Fitting a helical minibinder to a DUF2441 protein

A surface that mixes oily side chains with charged ones sets a binder two tasks: cover the nonpolar patches closely, and leave each charge with either water or a partner. This site on a DUF2441 domain-containing protein from Enterobacteriaceae poses both. It has a stretch of phenylalanines and leucines, a helix bearing arginines, and a loop where a tryptophan sits among aspartates.

The target sequence is: MAIYYTLDRSAQCESDQIFTYEMIAPNDWLRNDDGTLMGFAVSRHGKQYLNGSLHNNPNSNNVAIEFIFELIRRQHFPDKTTRFCCMFAAETLEGAQAFRATTQWNRPYKIFSIEHNGPIHRGDMNLLSSSGNMFEVERRAMAYWCGETYEMYPGYQPYWEILIPLPVRMGKIVQNIA

The starting binder has 74 residues and three helices: RDLEEFLLLIALFANLFDDDDDDFSDESRAQFKLFFKLLDDLFSNLPKYSDPSEFDSLKRIYDRFRRRMEDRLR

Computed backbone of the complex, before any changes:
């Protein structure tokens, strides 16, 4: 049993709340053979990236980067949990606090503990970068899914995140900033 | 399941096209063509299943998706 820490940017989650998949039909032209809209069971992160526009979301990565990372996962690491069907967490309280964008420093938030017994993925989230050409992005995606990192430049610091497969039960509130 | 995860990739890629920006740069066009090639390779390597109707359905969906995206890049 390991303990992780997750950031609730909304400050609206409660202890013992269970997070699971949400069914999303992201567009009106992607349809099943019977003509019904195609739905996808995804996390909040997946919903954000499937529901169209990401403008005005300071916590979002570039959609192309998220796509490449998922493509590499699917191609080379099919047993790893997809970023679109997981909860993101950190190994420390400080790590979870650092998930906040600087533009959000004055906003309320909560941090929860999560007790988890099972597989996780530990990846360096600073590798999700649009820097460089597509081969450099692919190299970073390979390292991310291997659970490895490398010093892209002098003074580079990894930022380790934990992908916890859904469903996830929120634990105790360990920080509550109104 | 592999098929559901492949469909998720299609949905993510479709979101890149569903922006209102129809004026693609040469760099963006080359990037999307690379993504098509990678998706084609993934699709061709999907494992066969005991339920071939699921695979046939996936193939029809992917062919429709592929045609739509090619038309958008013209």
């Amino acid at each position: 049993m390991a303990i992780y820490y997750t950031l609730d940017r909304s400050a609206q989650c409660e202890s013992d709340q269970i997070f699971t998949y949400e069914m999303i039909a992201p567009n009106d032209w992607l349809r099943n053979d019977d003509g019904t809209l195609m739905g996808f069971a995804v996390s909040r992160h997946g919903k954000q990236y499937l529901n169209g526009s990401l403008h005005n979301n300071p916590n979002s990565n570039n959609v192309a980067i998220e796509f490449i990372f998922e493509l590499i996962r699917r191609q080379h690491f099919p047993d790893k949990t997809t970023r679109f069907c997981c909860m993101f967490a950190a190994e420390t309280l400080e790590g979870a606090q650092a998930f906040r964008a600087t533009t959000q420093w004055n906003r309320p938030y909560k941090i929860f503990s999560i007790e988890h017994n099972g597989p996780i993925h530990r990846g360096d989230m600073n590798l999700l970068s649009s820097s460089g050409n597509m081969f450099e992005v692919e190299r970073r995606a390979m390292a991310y899914w291997c659970g490895e990192t490398y010093e892209m430049y002098p003074g580079y610091q990894p930022y380790w995140e934990i992908l916890i497969p859904l469903p996830v039960r929120m634990g105790k509130i360990v920080q509550n900033i109104a | 399941r592999d098929l559901e995860e492949f469909l998720l990739l299609i949905a993510l890629f479709a979101n890149l096209f569903d922006d209102d920006d129809d004026d693609f740069s040469d760099e963006s066009r080359a990037q999307f063509k690379l993504f098509f090639k990678l998706l084609d390779d993934l699709f061709s390597n999907l494992p066969k299943y005991s339920d071939p109707s699921e695979f046939d359905s996936l193939k029809r969906i992917y062919d429709r998706f592929r045609r739509r995206m090619e038309d958008r890049l013209r």

All structures and binding effects here come from computational prediction, not from laboratory measurement. Each design is made from the best one so far, called the template. Edited residues always belong to the binder, and the residues they touch belong to the target.

The first design, F6L, changes a helix 1 phenylalanine that has no steady contact with the target. With leucine in place, the binder is predicted to bind worse. It no longer has a reliable placement, which the contacts do not explain.

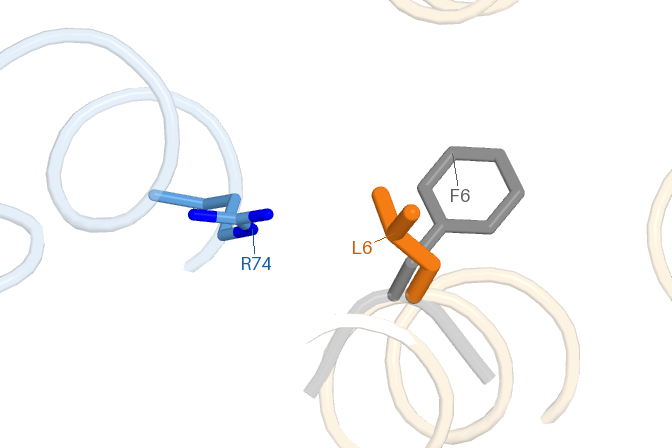
F6L near target Arg74, with the old side chain in gray, the new one in orange and the target's residues in blue. These views use one predicted model apiece and draw its polar contacts as dashes; the text follows the consensus of the predictions, so the two can differ.

N15K/D18N edits the far end of helix 1. Asn15 hydrogen bonds to the backbone of target Tyr49 and Gly52, while Asp18 has no regular partner. Against the target, this form is predicted to perform on a par with the template, which stays. Lys15 rests on target Leu50, binder Leu8 loses that same partner, and Asn18 remains free. The lysine's carbon chain may roughly repay the lost contacts.

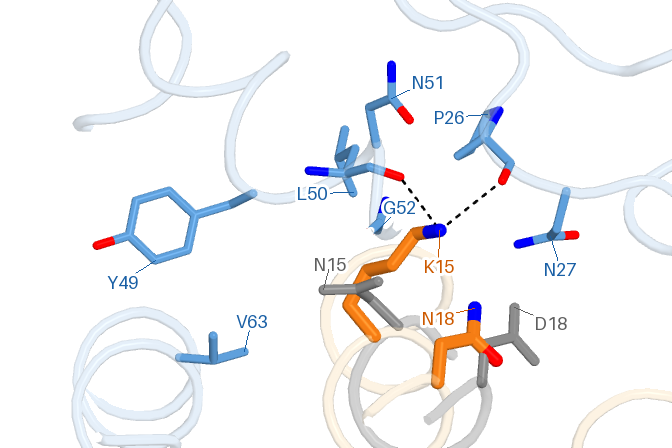
N15K/D18N with target residues including Tyr49, Leu50 and Gly52.

L7G removes a helix 1 side chain that lies against target Met38 and Phe40. In this variant the modelled interaction is strengthened, and it becomes the template. Gly7 only grazes those residues and target Leu30. Elsewhere, binder Glu5 takes over from Asp2 in packing against target Arg74, binder Phe35 reaches target Ala64, and binder Leu38 leaves target Leu71. Glycine usually costs a helix stability, so the gain may come from letting the binder settle differently.

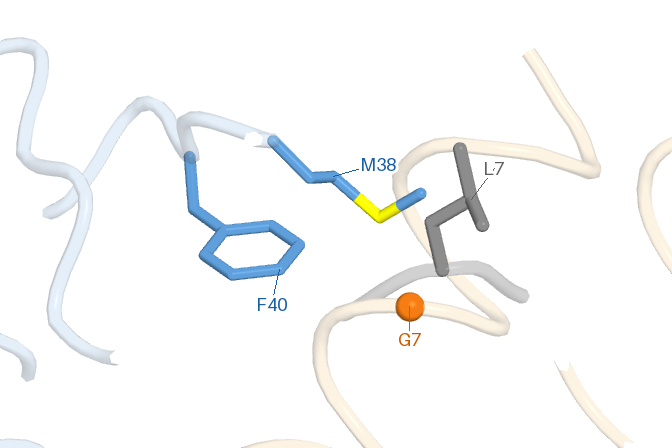
L7G beside target Met38 and Phe40.

N15Y/F35I replaces the backbone-binding Asn15 along with Phe35, which reaches from helix 2 to target Ala64, Phe67, Ile68 and Met134. The computed effect is unfavorable for binding, and the binder's position becomes uncertain. Tyrosine may be too bulky, or isoleucine may cover too little of the patch, but the pair cannot tell us which.

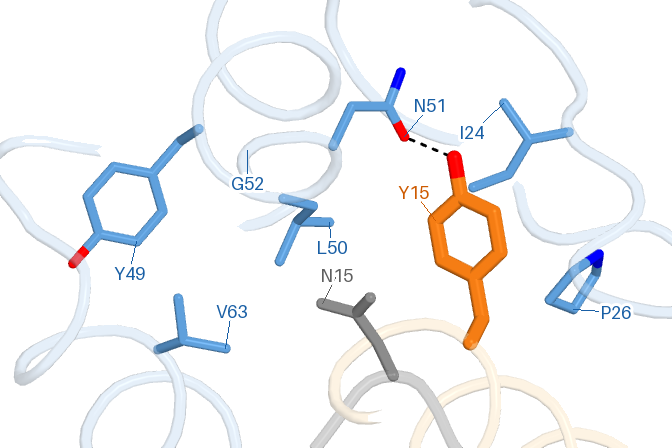
N15Y among target residues including Tyr49, Leu50 and Gly52.

E4Q/E5Q neutralizes neighboring acids in helix 1. Glu4 only brushes target Phe40, whereas Glu5 forms salt bridges with target Arg73 and Arg74. With both glutamines in place, the binder is expected to bind far worse, and no dependable complex emerges. Glutamine has nearly the shape of glutamate, so losing the charge opposite the arginines is a likely cause, although neither edit is tested alone.

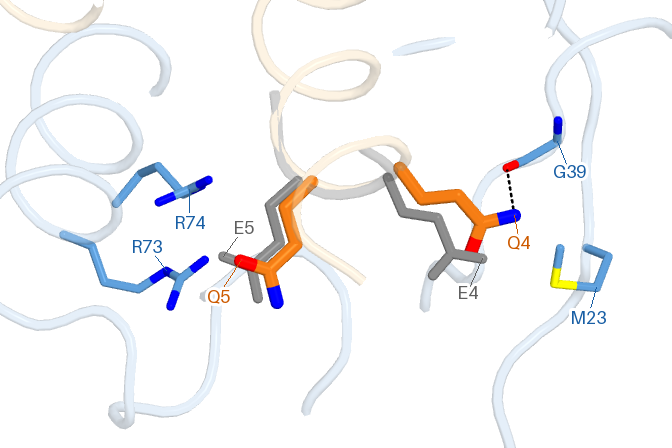
E4Q/E5Q with target Met23, Gly39, Arg73 and Arg74.

In L8I/F24M/N45R, Leu8 of helix 1 starts against target Phe40, Leu50 and Phe84. Loop residue Phe24 has no steady contact, and Asn45 of helix 2 skims target Gln75. This form is predicted to outperform the template, and all three edits carry forward. Ile8 sits on target Val42 and Phe84, while Met24 and Arg45 stay peripheral. Binder Arg64 gains a salt bridge to target Asp33, and binder Asn15 loses its bond to target Gly52. Isoleucine's branching may fit here better, but the credit belongs to the set.

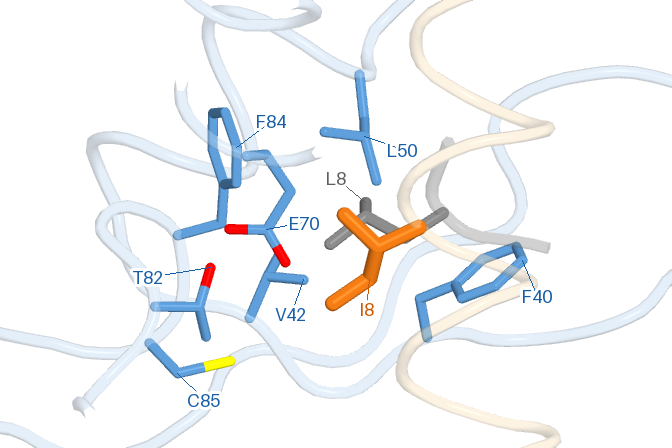
L8I with target residues including Phe40, Val42, Leu50 and Phe84.

L9Y/F35N changes residues that share target Phe67. Leu9 in helix 1 also touches target Glu70 and Leu71, and Phe35 covers target Ala64, Ile68 and Met134. The modelled interaction is greatly weakened, with no trustworthy docking. A bulky phenol and a small polar amide could each disrupt packing on this largely oily surface.

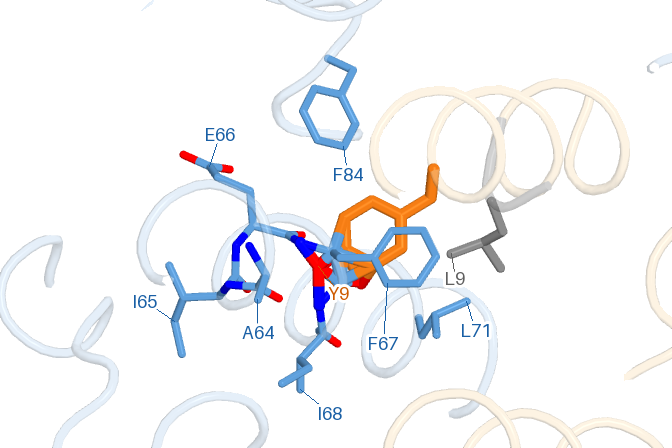
L9Y with target residues including Phe67, Leu71 and Phe84.

D19Q/I61V alters Asp19, which has no steady partner at the end of helix 1, and Ile61, which meets target Met38 from helix 3. The predicted effect is favorable for binding, and both edits join the template. Gln19 lies against target Val63, and Val61 touches target Leu30 as well as Met38. Binder Phe17 and Asp18 also engage target Trp29, by packing and a hydrogen bond respectively. Together the edits may seat the binder more snugly against the tryptophan loop.

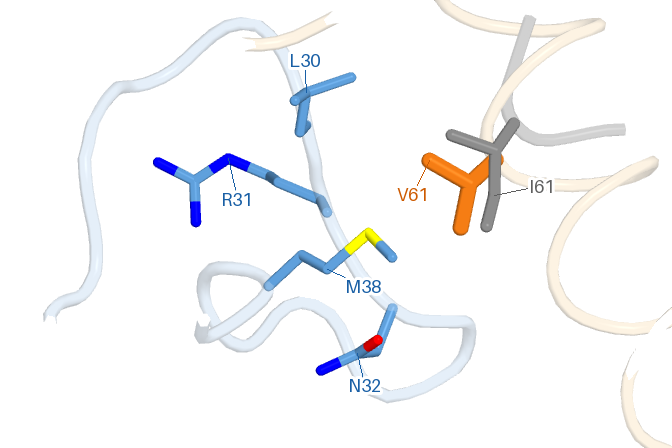
I61V with target Leu30, Arg31, Asn32 and Met38.

L9M/R72H edits Leu9, now touching target Phe67, Glu70, Leu71 and Arg74, and Arg72, which leans on target Trp29 from helix 3. With these edits, the binder is predicted to bind less well. Both new side chains keep the old partners, but binder Glu5 loses its salt bridge to target Arg74, and binder Ala14 shifts from target Trp29 to Leu30. Keeping the same neighbors may not mean keeping the same fit.

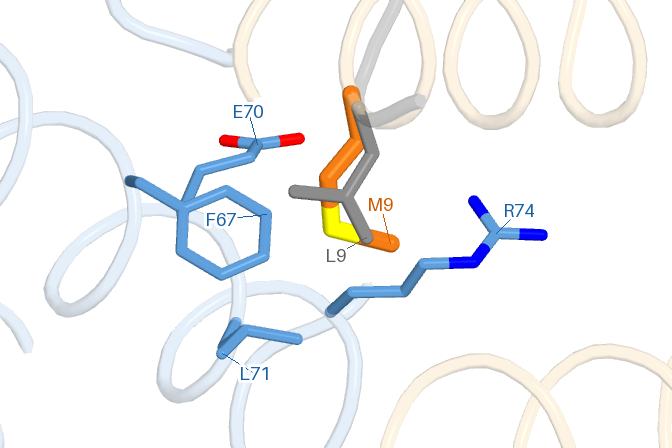
L9M against target Phe67, Glu70, Leu71 and Arg74.

F13L/R64K makes conservative swaps in helices 1 and 3. Phe13 contacts target Phe67, while Arg64 bonds to the backbone of target Arg31 and pairs with target Asp33. This form is computed to perform worse than the template. Leu13 hardly reaches Phe67, and Lys64 makes neither polar link. Leucine probably lacks the ring's reach, and lysine the arginine's broad spread of hydrogen bond donors, so either could contribute.

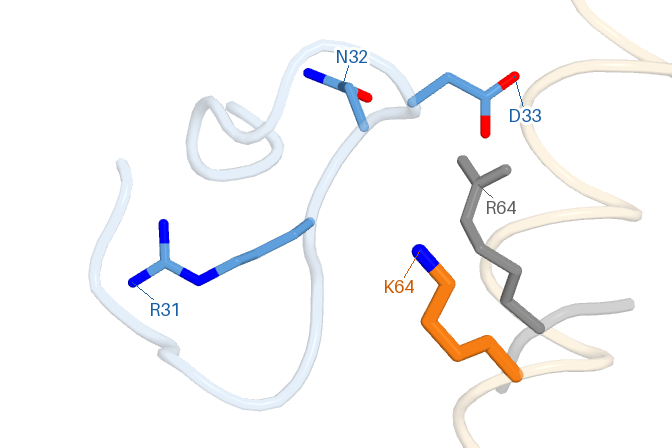
R64K beside target Arg31, Asn32 and Asp33.

L9M/F65E pairs methionine at the Leu9 site, on the target helix bearing Phe67, with a change to Phe65, which covers target Trp29 and Leu30 from helix 3. The predicted interaction is much weaker, and the binder finds no convincing position. The drop exceeds that of L9M/R72H, which suggests, without isolating it, a cost for putting a carboxylate against these nonpolar loop residues.

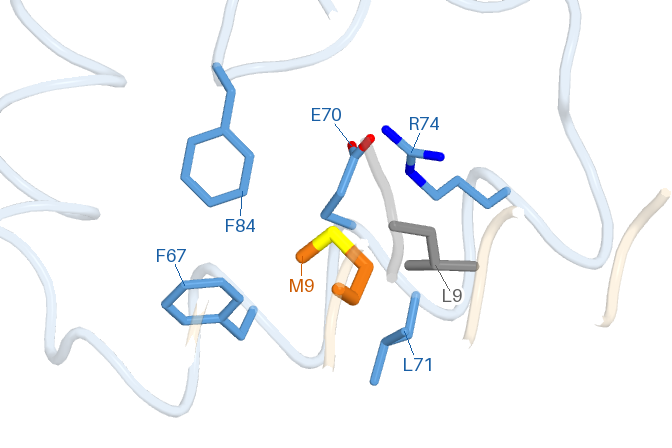
L9M with target Phe67, Glu70, Leu71, Arg74 and Phe84.

R68E reverses a charge in helix 3. Arg68 rests on target Trp29 and holds target Asp28 through a salt bridge and a backbone hydrogen bond. The computed effect on binding is unfavorable. Glu68 still touches Trp29 but loses the links to Asp28, probably because one acid repels another and cannot donate the hydrogen bond.

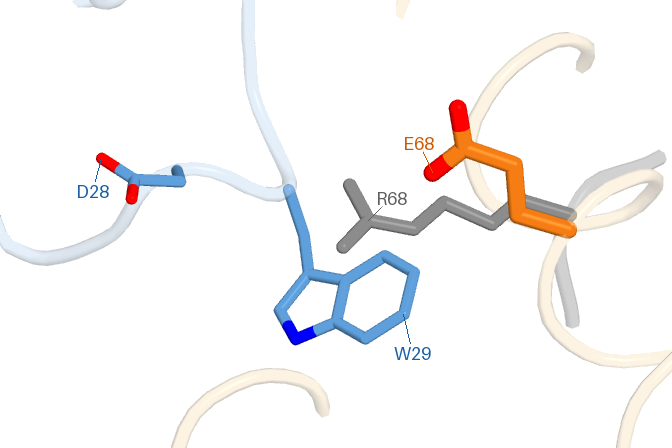
R68E beside target Asp28 and Trp29.

D2G/F13D changes helix 1 where Asp2 pairs with target Arg74 and Phe13 meets target Phe67. With both in place, predicted binding is far worse, and the bound arrangement is unclear. Removing a salt bridge and setting a charge against an aromatic ring are both plausible causes.

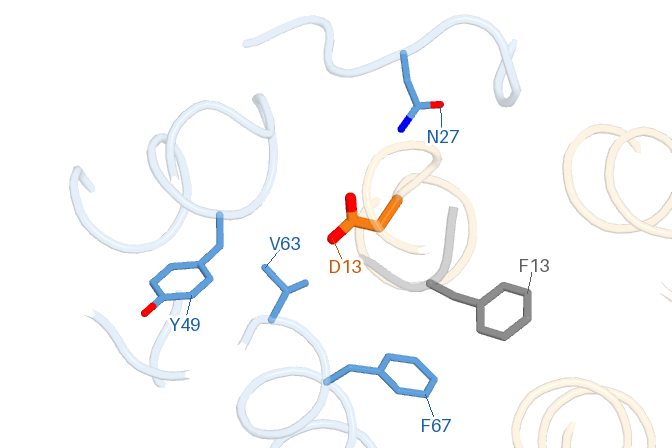
F13D, overlaid on the template's pose, with target Asn27, Tyr49, Val63 and Phe67.

I10L/L12I/L16D works along the middle of helix 1. Ile10 touches target Leu30; Leu12 touches target Leu50, Glu70 and Phe84; and Leu16 touches target Val63, Ala64 and Phe67. This form is predicted to perform far below the template and cannot be placed reliably. Burying Asp16 looks the most costly, though the altered branching at 10 and 12 may matter too.

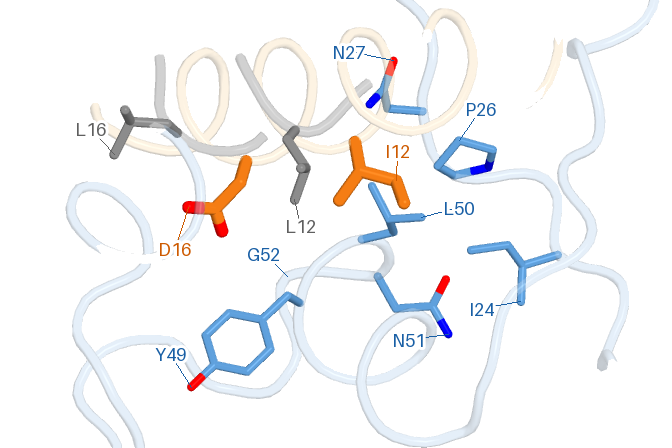
L12I/L16D, overlaid on the template's pose, near target residues including Tyr49, Leu50 and Gly52.

N15V/F35W replaces Asn15, bonded to the backbone of target Tyr49, and Phe35, lying on target Phe67, Ile68 and Met134. In this variant the modelled interaction is strengthened, and both edits are kept. Val15 trades the hydrogen bond for contact with target Leu50, and Trp35 keeps the phenylalanine's partners. A compact nonpolar group at 15, a broader ring at 35, or both may improve the fit.

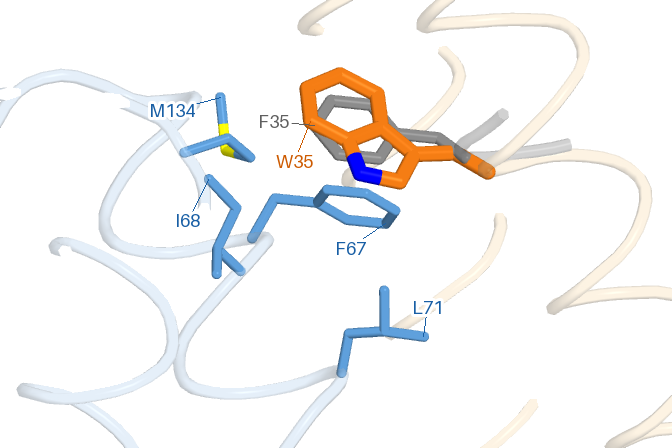
F35W with target Phe67, Ile68, Leu71 and Met134.

R1A/L38D changes the terminal Arg1, which grazes target Tyr21 and Cys85, and Leu38 of helix 2, which touches target Leu71. The predicted effect is favorable for binding, making this the template. Ala1 has no steady contact, Asp38 still touches Leu71, and binder Gln31 regains target Met134. The contacts offer little explanation, though both edits make the binder more negative, which may suit the target's arginines.

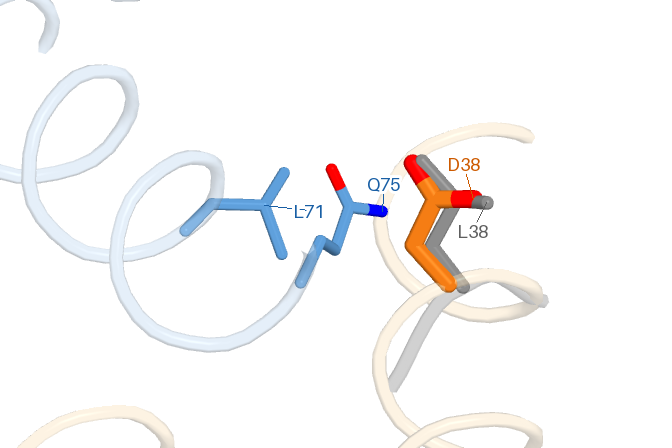
L38D beside target Leu71 and Gln75.

A14V/R72L changes Ala14 in helix 1 and Arg72 in helix 3, both against target Trp29. With these in place, the binder is expected to bind worse. Both still touch the tryptophan, but hydrogen bonds from binder Ala11 to target Asn27 and from binder Asp18 to Trp29 disappear. The new shapes may nudge the loop out of register.

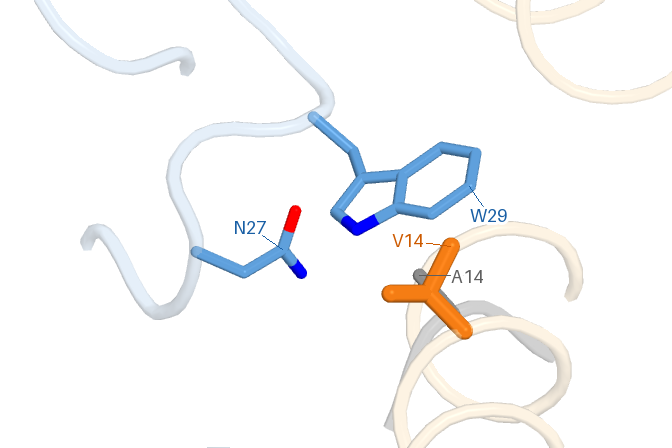
A14V beside target Asn27 and Trp29.

L12K replaces a helix 1 leucine set among target Leu50, Phe67 and Phe84. Against the target, this form is predicted to perform far worse than the template, with no settled placement. The likely reason is that lysine's charge would have to shed water to enter an oily pocket.

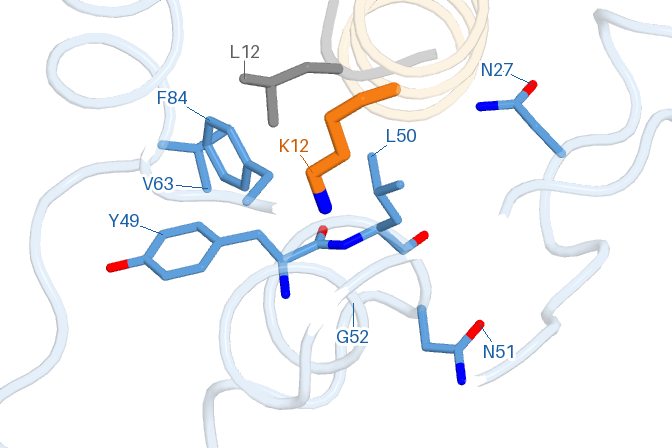
L12K, overlaid on the template's pose, with target residues including Tyr49, Leu50 and Phe84.

The best design overall carries R1A/L7G/L8I/N15V/D19Q/F24M/F35W/L38D/N45R/I61V. It is predicted to bind far better than the start, and its interface is modelled with confidence.

Its sequence is: ADLEEFGILIALFAVLFDQDDDDMSDESRAQFKLWFKDLDDLFSRLPKYSDPSEFDSLKRVYDRFRRRMEDRLR

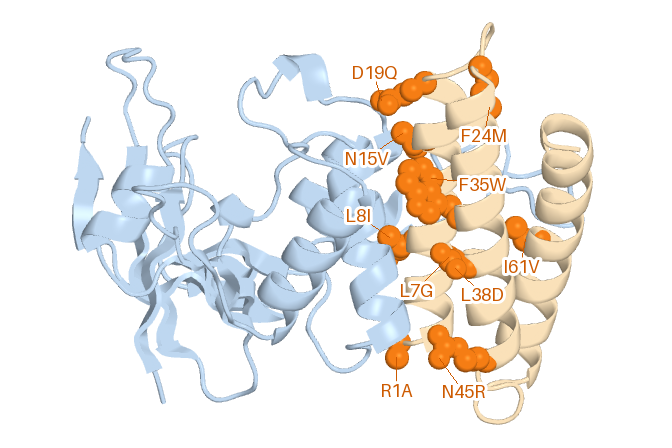
The whole final complex, with the target in pale blue, the binder in pale orange and side chains that differ from the start as orange spheres.

The predictions favor a nonpolar face on helix 1, with binder Ile8, Leu9, Leu12, Phe13, Val15 and Leu16 covering the surface around target Leu50, Phe67 and Phe84. Glycine does better than leucine at binder position 7, and a large aromatic at 35 extends the cover to target Ile68 and Met134. On helix 3, binder Val61 and Phe65 provide nonpolar contact with the target's Trp29 loop.

Around that core, the predictions favor matched charges: acids at binder positions 2 and 5 for the target's Arg73 and Arg74 patch, and arginines at 64 and 68 for the loop carrying target Asp33 and Asp28. The clearest things to avoid are lysine at binder position 12, glutamate at 68 and leucine at 6, each tested alone. Combined edits also argue against acids at 13, 16 and 65, a smaller side chain at 35, and replacing Leu9. Charge appears acceptable at the rim, as at binder position 38, while the center is best kept oily and closely fitted.